# Fitting a nanobody to the helices and loops of an immunity protein

How does a binder grip a surface where hydrophobic side chains lie among charges and small polar groups? Burying a leucine is usually favorable, but a glutamate or serine that loses its water needs a new partner. This site, on a contact-dependent growth inhibition system immunity protein from Betaproteobacteria, presents just such a mixture.

The target sequence is: MTSQKLNALEQLLGSYFHQDWAEEFDSDKSAIQAIIESEPKEQLLAGAHEIDELLGSSLTSDELGEVLINKLGCYFDPATLGLTCEQWLKKVRQEFQHQH

The starting binder, a nanobody, is: QVQLQESGGGLVQAGGSLRLSCAASERTLEDYIFGWFRQAPGREREFLAQIIPLFDFSYYAESVKDRTTISRDNAKNTVYLEMNNLNADDTGIYFCAARGLKPDDNSGEYHYWGQGTQVTVSS

Structure prediction before any mutation:
């Protein structure tokens, strides 16, 4: 069996929330909107599924933070909005699943 | 319910490497998160590394991350720890531990522990 490797989520978040993401996007919302408008729906749904796997796991908030930056390449820090990683990922999942 | 058995400890020369194995009794590593810890006499147990097999992701304590690798072999149902450039401060009992990937809490607490394997670093 091949392990779930978070590939869809890595491509979605890592490509847009790269190290210099704040030079390109005014906010996390604008980066997420760019993802939604630019990426195939099938990829967005795969990313949402991978978020469900993360949120349904026993990972602590600190461990989720490590996954965001060091596995997914996501340089946005939810703490800048007063959010836990879990809270922010729930919002991202809703946006990826949202019908126009 | 997973039972863990460490092996590979013993006497190692300073500057050398350790390679530890942790055999898990359960059939699927991907149901768990595995960690390696160590304890020197009179000191608190120290976290070294963690692997999340389902996500293929590993995390390391800052103090050892430049010389430490955690890995696994799903077919052998075994988790490994390699650590290079050993020194006397690396002497201690090394423990493999596990926690369920889908528990009813996210405290980070490991619930299943091996009995440990002694590593002694000589000069």
């Amino acid at each position: 069996m091949t392990s779930q490797k978070l590939n869809a989520l890595e491509q979605l978040l890592g490509s847009y929330f790269h190290q210099d993401w704040a030079e390109e996007f005014d906010s996390d919302k604008s980066a997420i909107q760019a993802i939604i408008e630019s990426e195939p729906k099938e990829q967005l749904l795969a990313g949402a599924h991978e978020i469900d796997e993360l949120l349904g796991s026993s990972l602590t908030s600190d461990e989720l933070g490590e996954v965001l930056i060091n596995k997914l390449g996501c340089y946005f820090d939810p703490a800048t909005l007063g959010l836990t990683c879990e809270q922010w990922l729930k919002k991202v999942r809703q946006e990826f699943q949202h019908q126009h | 319910q997973v039972q863990l058995q460490e092996s590979g400890g013993g006497l190692v020369q300073a500057g050398g490497s350790l390679r530890l194995s942790c055999a898990a009794s359960e059939r699927t590593l991907e149901d768990y998160i595995f960690g390696w810890f160590r304890q020197a006499p009179g000191r608190e147990r120290e976290f070294l590394a963690q692997i999340i097999p389902l996500f293929d992701f590993s995390y390391y304590a800052e103090s050892v991350k430049d010389r430490t690798t955690i890995s696994r072999d799903n077919a052998k149902n075994t988790v490994y720890l390699e650590m290079n450039n050993l020194n006397a401060d690396d002497t201690g009992i090394y423990f493999c531990a596990a926690r369920g990937l889908k528990p009813d809490d996210n405290s980070g607490e490991y619930h299943y522990w091996g009995q440990g394997t002694q590593v002694t670093v000589s000069s």

Numbering runs sequentially along each chain and follows no antibody scheme. Every structure and outcome here comes from computation, with nothing measured at the bench.

In the starting model, the binder's CDR2 loop lays F55 against target leucines and F57 against the helix carrying target V67. Its CDR3 loop follows the target loop around S58, and binder R99 pairs with target E63. Each design makes one replacement in the parent, meaning the best design so far.

## 1. L to I at position 101

Problem: How does L to I at position 101, in CDR3, change binding?

Solution: It boosts predicted binding, and I101 is carried forward. Both isomers rest against target S57 and hydrogen bond to target S58 through their backbone. Binder F55 gains a contact with target Q4, but the unchanged local contacts leave the improvement unexplained.

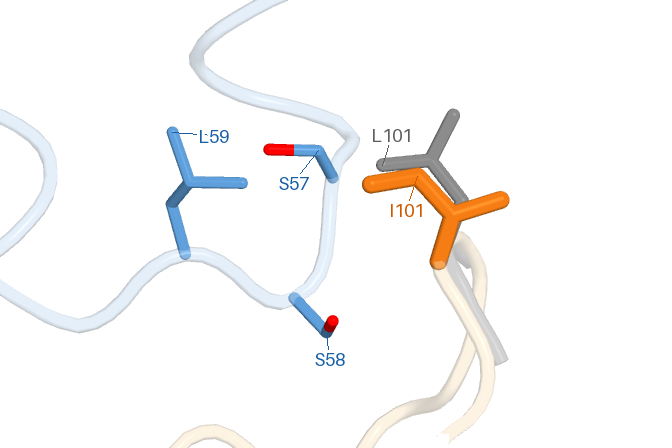
L to I at position 101 beside target S57, S58 and L59, with the old side chain gray, the new one orange and target residues blue. The close-ups each come from a single predicted structure, whose polar contacts are dashed; only those that persist from model to model count as bonds in the text.

## 2. L to R at position 54

Problem: Compared with the parent, does L to R at position 54, in CDR2, improve binding?

Solution: Yes, predicted binding improves, and this becomes the parent. The leucine touches target Q4 and makes backbone hydrogen bonds to target S3 and Q4, whereas arginine only grazes target K5. Meanwhile, binder E30 leaves target S3 for a salt bridge with K5, and binder D56 settles against that lysine. The gain may come from this rearrangement.

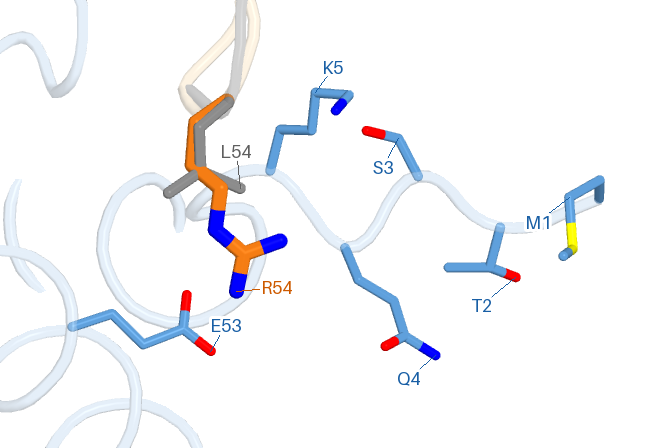
L to R at position 54, with target M1 through K5 and E53.

## 3. F to Q at position 55

Problem: Does F to Q at position 55, in CDR2, make the nanobody bind better?

Solution: No, it is predicted to bind far worse. The parent's ring nestles among target L6, L54 and L59, also touching E53 and S57. With glutamine, the binder cannot be placed reliably. A polar amide is probably a poor match for this leucine-rich patch.

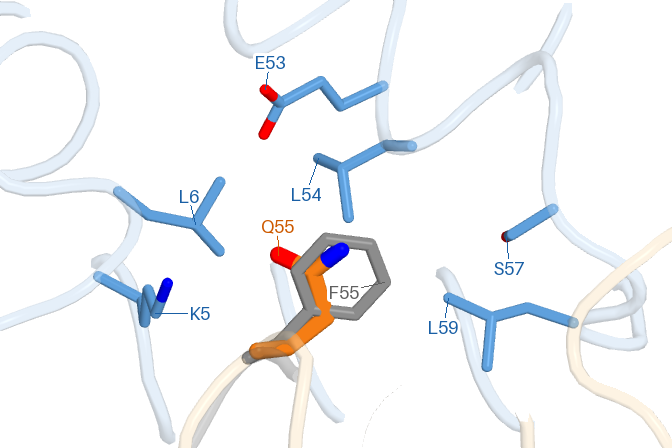
F to Q at position 55, with target K5, L6, E53, L54, S57 and L59.

## 4. K to R at position 102

Problem: Would K to R at position 102, in CDR3, help or hurt the interaction?

Solution: Neither, really, in the prediction, so the parent keeps K102. Lysine only brushes target S58, and arginine only brushes target G56 and S58. Exchanging positive side chains seems to matter little where neither engages the target.

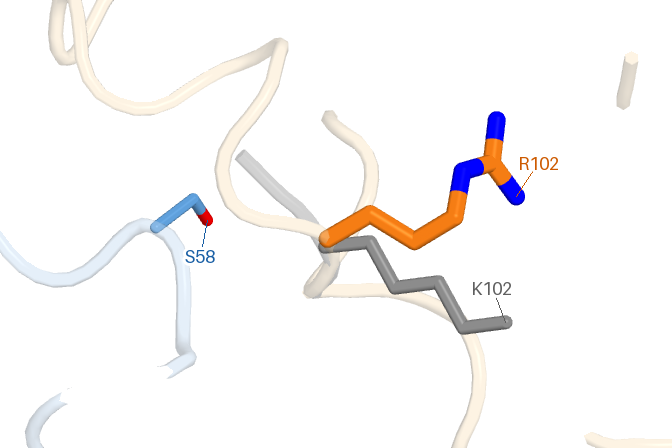
K to R at position 102, with target S58.

## 5. I to V at position 52

Problem: Does I to V at position 52, in CDR2, improve binding?

Solution: No, the computed effect is roughly neutral, and I52 stays. Both side chains lean on target L59. Valine is a carbon smaller but apparently offers enough hydrophobic surface for the job.

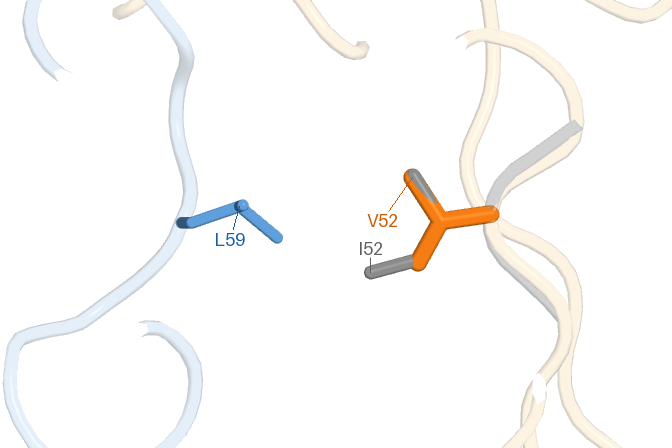
I to V at position 52, with target L59.

## 6. I to Q at position 101

Problem: Does the design with I to Q at position 101 outperform the parent?

Solution: No, it underperforms in predicted binding. Glutamine still touches target S57 and adds a hydrogen bond to its backbone, but binder residues 100 and 101 lose their backbone bonds to target S58. The salt bridge from binder E30 to target K5 also goes. New bonds to target S3 and Q4 apparently do not compensate.

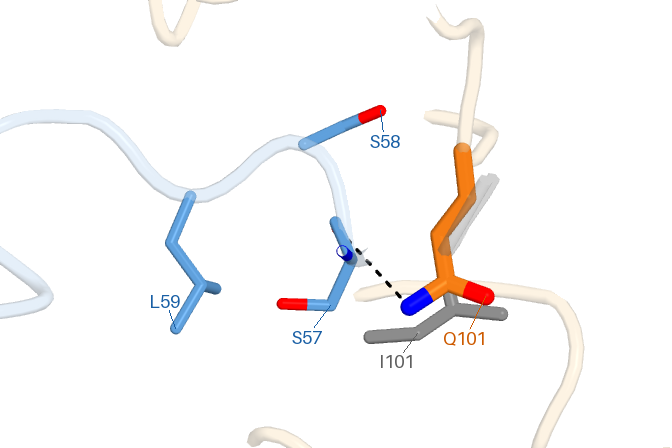
I to Q at position 101, with target S57, S58 and L59.

## 7. R to K at position 99

Problem: What does R to K at position 99, in CDR3, do to binding?

Solution: It erodes predicted binding. Lysine preserves the salt bridge with target E63 but drops arginine's hydrogen bonds to target S58. Charge alone seems insufficient: arginine's broad guanidinium group can serve the helix and the neighboring loop at once.

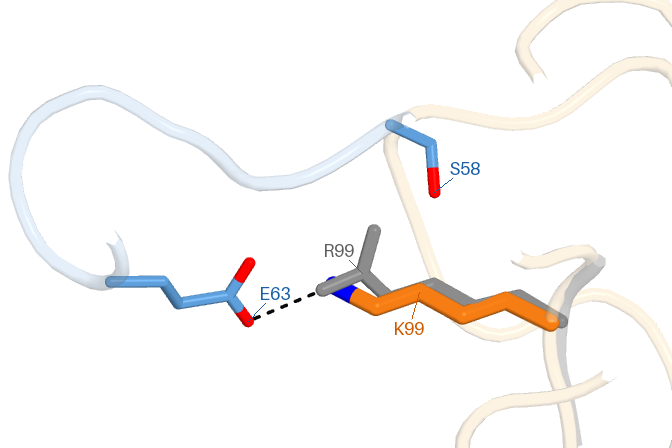
R to K at position 99, with target S58 and E63.

## 8. R to W at position 99

Problem: Is binding better than the parent's after R to W at position 99?

Solution: No, predicted binding declines sharply, and no dependable arrangement of the complex emerges. Tryptophan has no charge to offer target E63, and its rigid bulk is unlikely to reproduce arginine's hydrogen bonds to target S58.

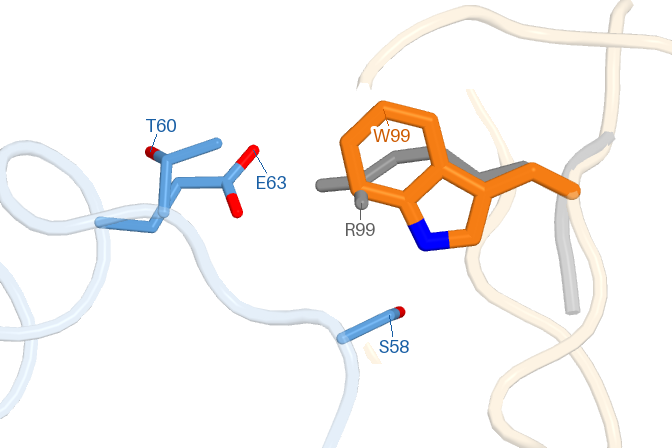
R to W at position 99, laid onto the parent's pose, with target S58, T60 and E63.

## 9. F to L at position 57

Problem: Does F to L at position 57, in CDR2, give a better binder?

Solution: No, modelled binding is far worse. Phenylalanine spans target E66, V67, N70 and K71 along a helix, while leucine reaches only V67 and K71. Binder F55 also loses target S57, and binder D56 loses its packing against target K5. This surface appears to need a broad ring as well as hydrophobicity.

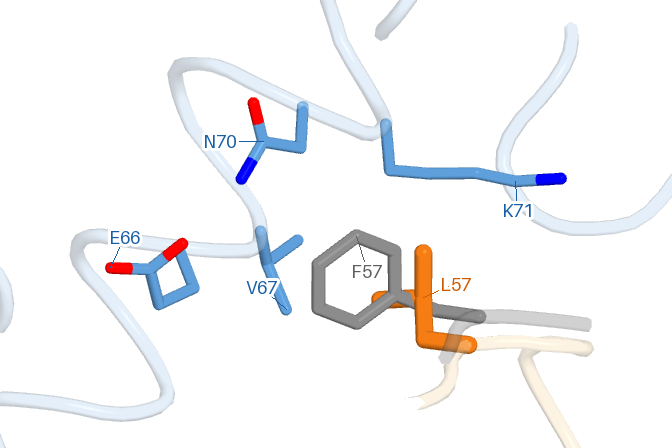
F to L at position 57, with target E66, V67, N70 and K71.

## 10. P to L at position 53

Problem: Would P to L at position 53, in CDR2, help or hurt?

Solution: It hurts predicted binding. Proline hardly reaches target K5, and the leucine gains a backbone hydrogen bond to it, so the contacts do not explain the loss. Proline restricts the backbone and may help hold CDR2 in shape.

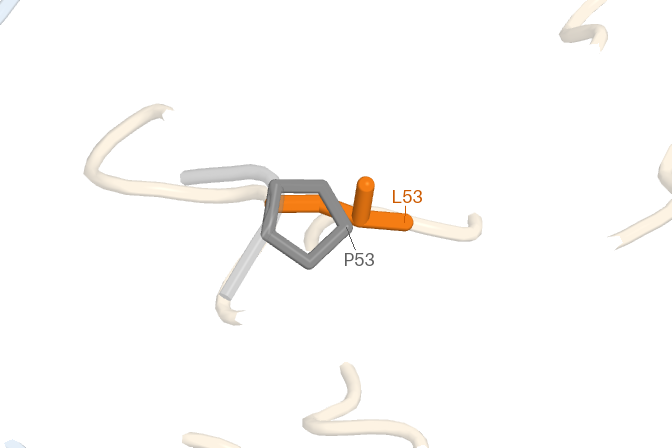
P to L at position 53, with no target residue near enough to draw.

## 11. I to V at position 101

Problem: Does I to V at position 101 strengthen binding?

Solution: No, it makes predicted binding much worse. Valine keeps its contact with target S57 and some hydrogen bonding to target S58, but the backbone-to-backbone bond disappears. Binder G100 also lets go of S58, and binder F55 loses target L59 while gaining a backbone bond to target K71. Valine branches as isoleucine does, so side-chain length may matter for seating the loop.

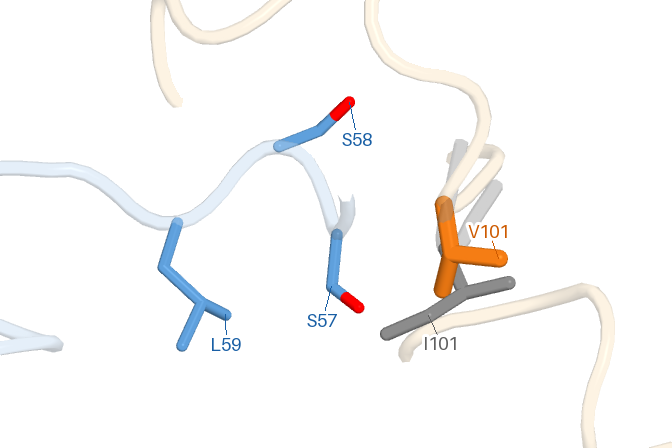
I to V at position 101, with target S57, S58 and L59.

## 12. Y to G at position 59

Problem: Does the design with Y to G at position 59, in CDR2, outperform the parent?

Solution: Yes, it outperforms in predicted binding, and G59 joins the parent. Tyrosine lies against target E66, whereas glycine makes no lasting contact. No new interaction accounts for the gain. Perhaps the ring crowds the helix or shields the glutamate from water.

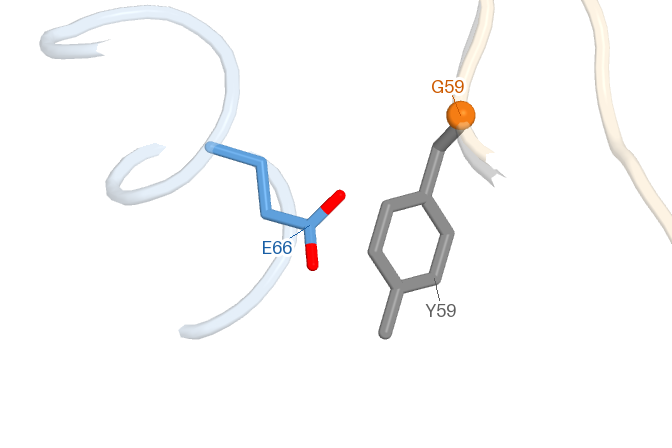
Y to G at position 59, with target E66.

## 13. P to S at position 53

Problem: How does P to S at position 53 affect binding?

Solution: It weakens predicted binding. Proline's glancing contact with target K5 is little to lose, and serine makes no stable contact. Since both leucine and serine fall short, proline's likely contribution is to the shape of the loop.

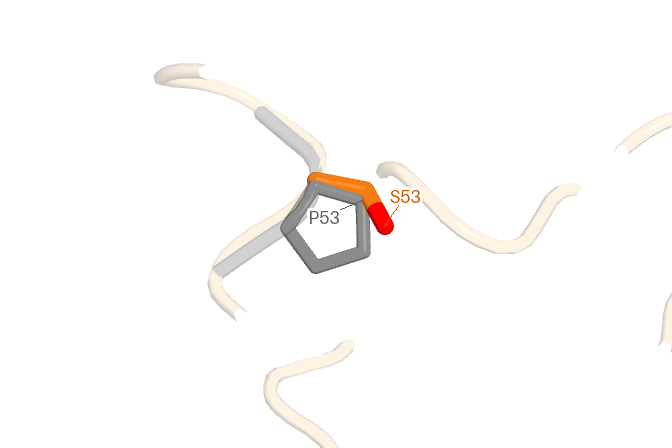
P to S at position 53, with no target residue near enough to draw.

## 14. I to N at position 52

Problem: Relative to the parent, does I to N at position 52 improve binding?

Solution: No, predicted binding falls steeply, and the binder's placement becomes uncertain. Asparagine puts an amide where isoleucine meets target L59. Given that valine is tolerated, hydrophobic character seems more important here than exact size.

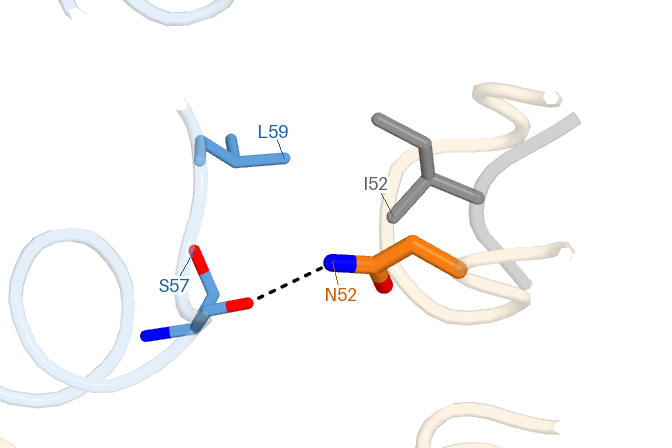
I to N at position 52, with target S57 and L59.

## 15. P to T at position 103

Problem: Does P to T at position 103, in CDR3, tighten binding?

Solution: No, predicted binding stays about the same, and P103 remains. Proline covers target G56, S57 and S58, while threonine only skims S58. Binder N106 gains a contact with that serine, which may offset the loss.

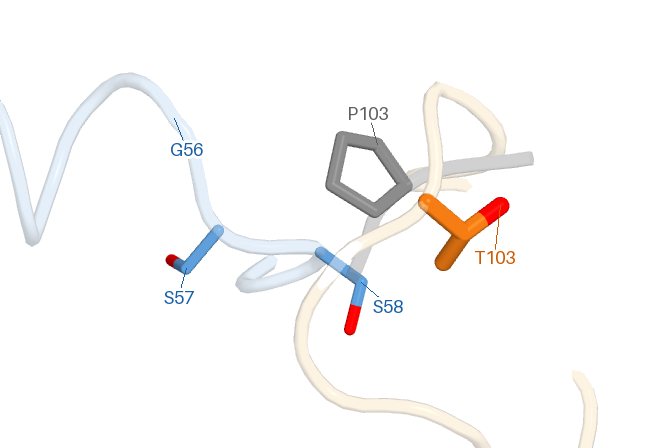
P to T at position 103, with target G56, S57 and S58.

## 16. F to L at position 57, with G59

Problem: Would F to L at position 57 help or hurt now that the parent carries G59?

Solution: It hurts predicted binding badly. This time leucine reaches target E66, V67 and N70 but misses K71. Binder F55 slips from target E53 and S57, and binder D56 from target K5. In both backgrounds, losing the ring seems to unsettle its neighbors.

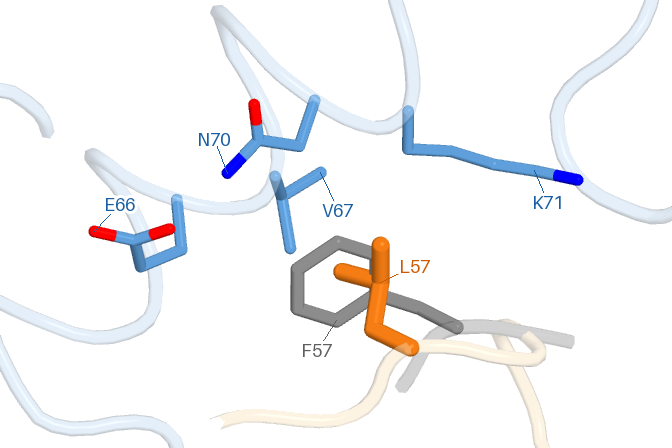
F to L at position 57, with target E66, V67, N70 and K71.

## 17. F to G at position 57

Problem: Does F to G at position 57 improve binding?

Solution: No, it makes modelled binding far worse. Glycine has no side chain to lay along the helix and keeps no steady hold on the target. Binder D56 gains a salt bridge with target K71, apparently a poor substitute for the ring's packing.

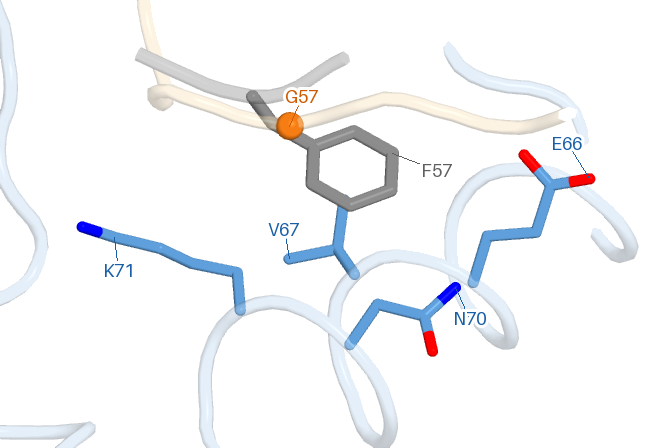
F to G at position 57, with target E66, V67, N70 and K71.

## 18. F to R at position 55

Problem: Does the design with F to R at position 55 outperform the parent?

Solution: No, it is predicted to underperform by a wide margin, with no trustworthy bound structure. Although target E53 is nearby, arginine would bring a charge among target L6, L54 and L59. As with glutamine, the likely trouble is polarity in a hydrophobic patch.

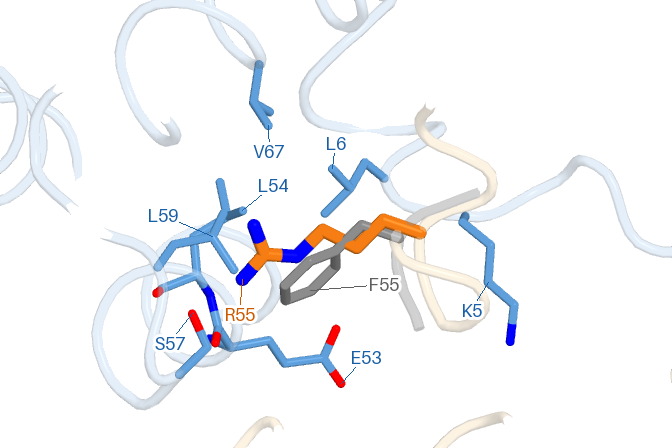
F to R at position 55, laid onto the parent's pose, with target residues including L6, E53, L54 and L59.

## What this target wants from a binder

The best overall is design 12, which combines L to I at position 101, L to R at position 54 and Y to G at position 59. Its predicted binding is far better than the starting nanobody's, and its interface is modelled with confidence.

Its sequence is: QVQLQESGGGLVQAGGSLRLSCAASERTLEDYIFGWFRQAPGREREFLAQIIPRFDFSGYAESVKDRTTISRDNAKNTVYLEMNNLNADDTGIYFCAARGIKPDDNSGEYHYWGQGTQVTVSS

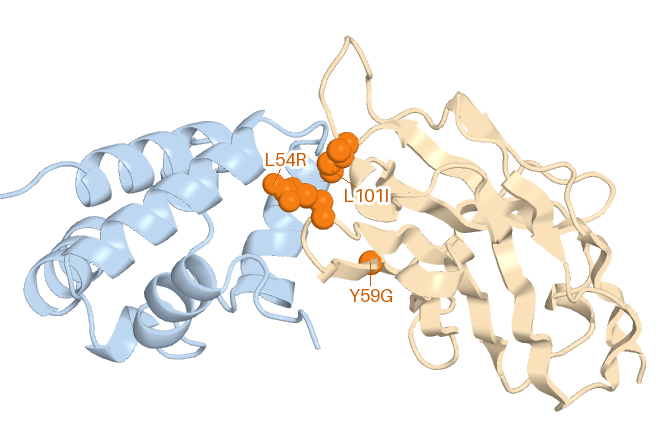
The final complex, with the target pale blue, the binder pale orange and the side chains that differ from the start as orange spheres.

The predictions favor a hydrophobic center in CDR2: phenylalanine at position 55 for the target's leucines, phenylalanine at 57 for its helix, and isoleucine or valine at 52 against target L59. Proline is preferred at binder position 53, probably for loop shape, and glycine beats tyrosine at 59. Arginine beats leucine at 54 and forms a salt bridge with target E53 in the final model, though it sits near the like charge of target K5.

In CDR3, they favor arginine at position 99, linking target E63 and S58, and isoleucine at 101, with the backbone bonded to target S58. Binder positions 102 and 103 tolerate the replacements tried.

The changes to avoid, by these predictions, are polar side chains at binder positions 52 and 55, smaller ones at 57, the loss of P53 or R99, and anything that loosens CDR3's backbone hydrogen bonds to the target loop.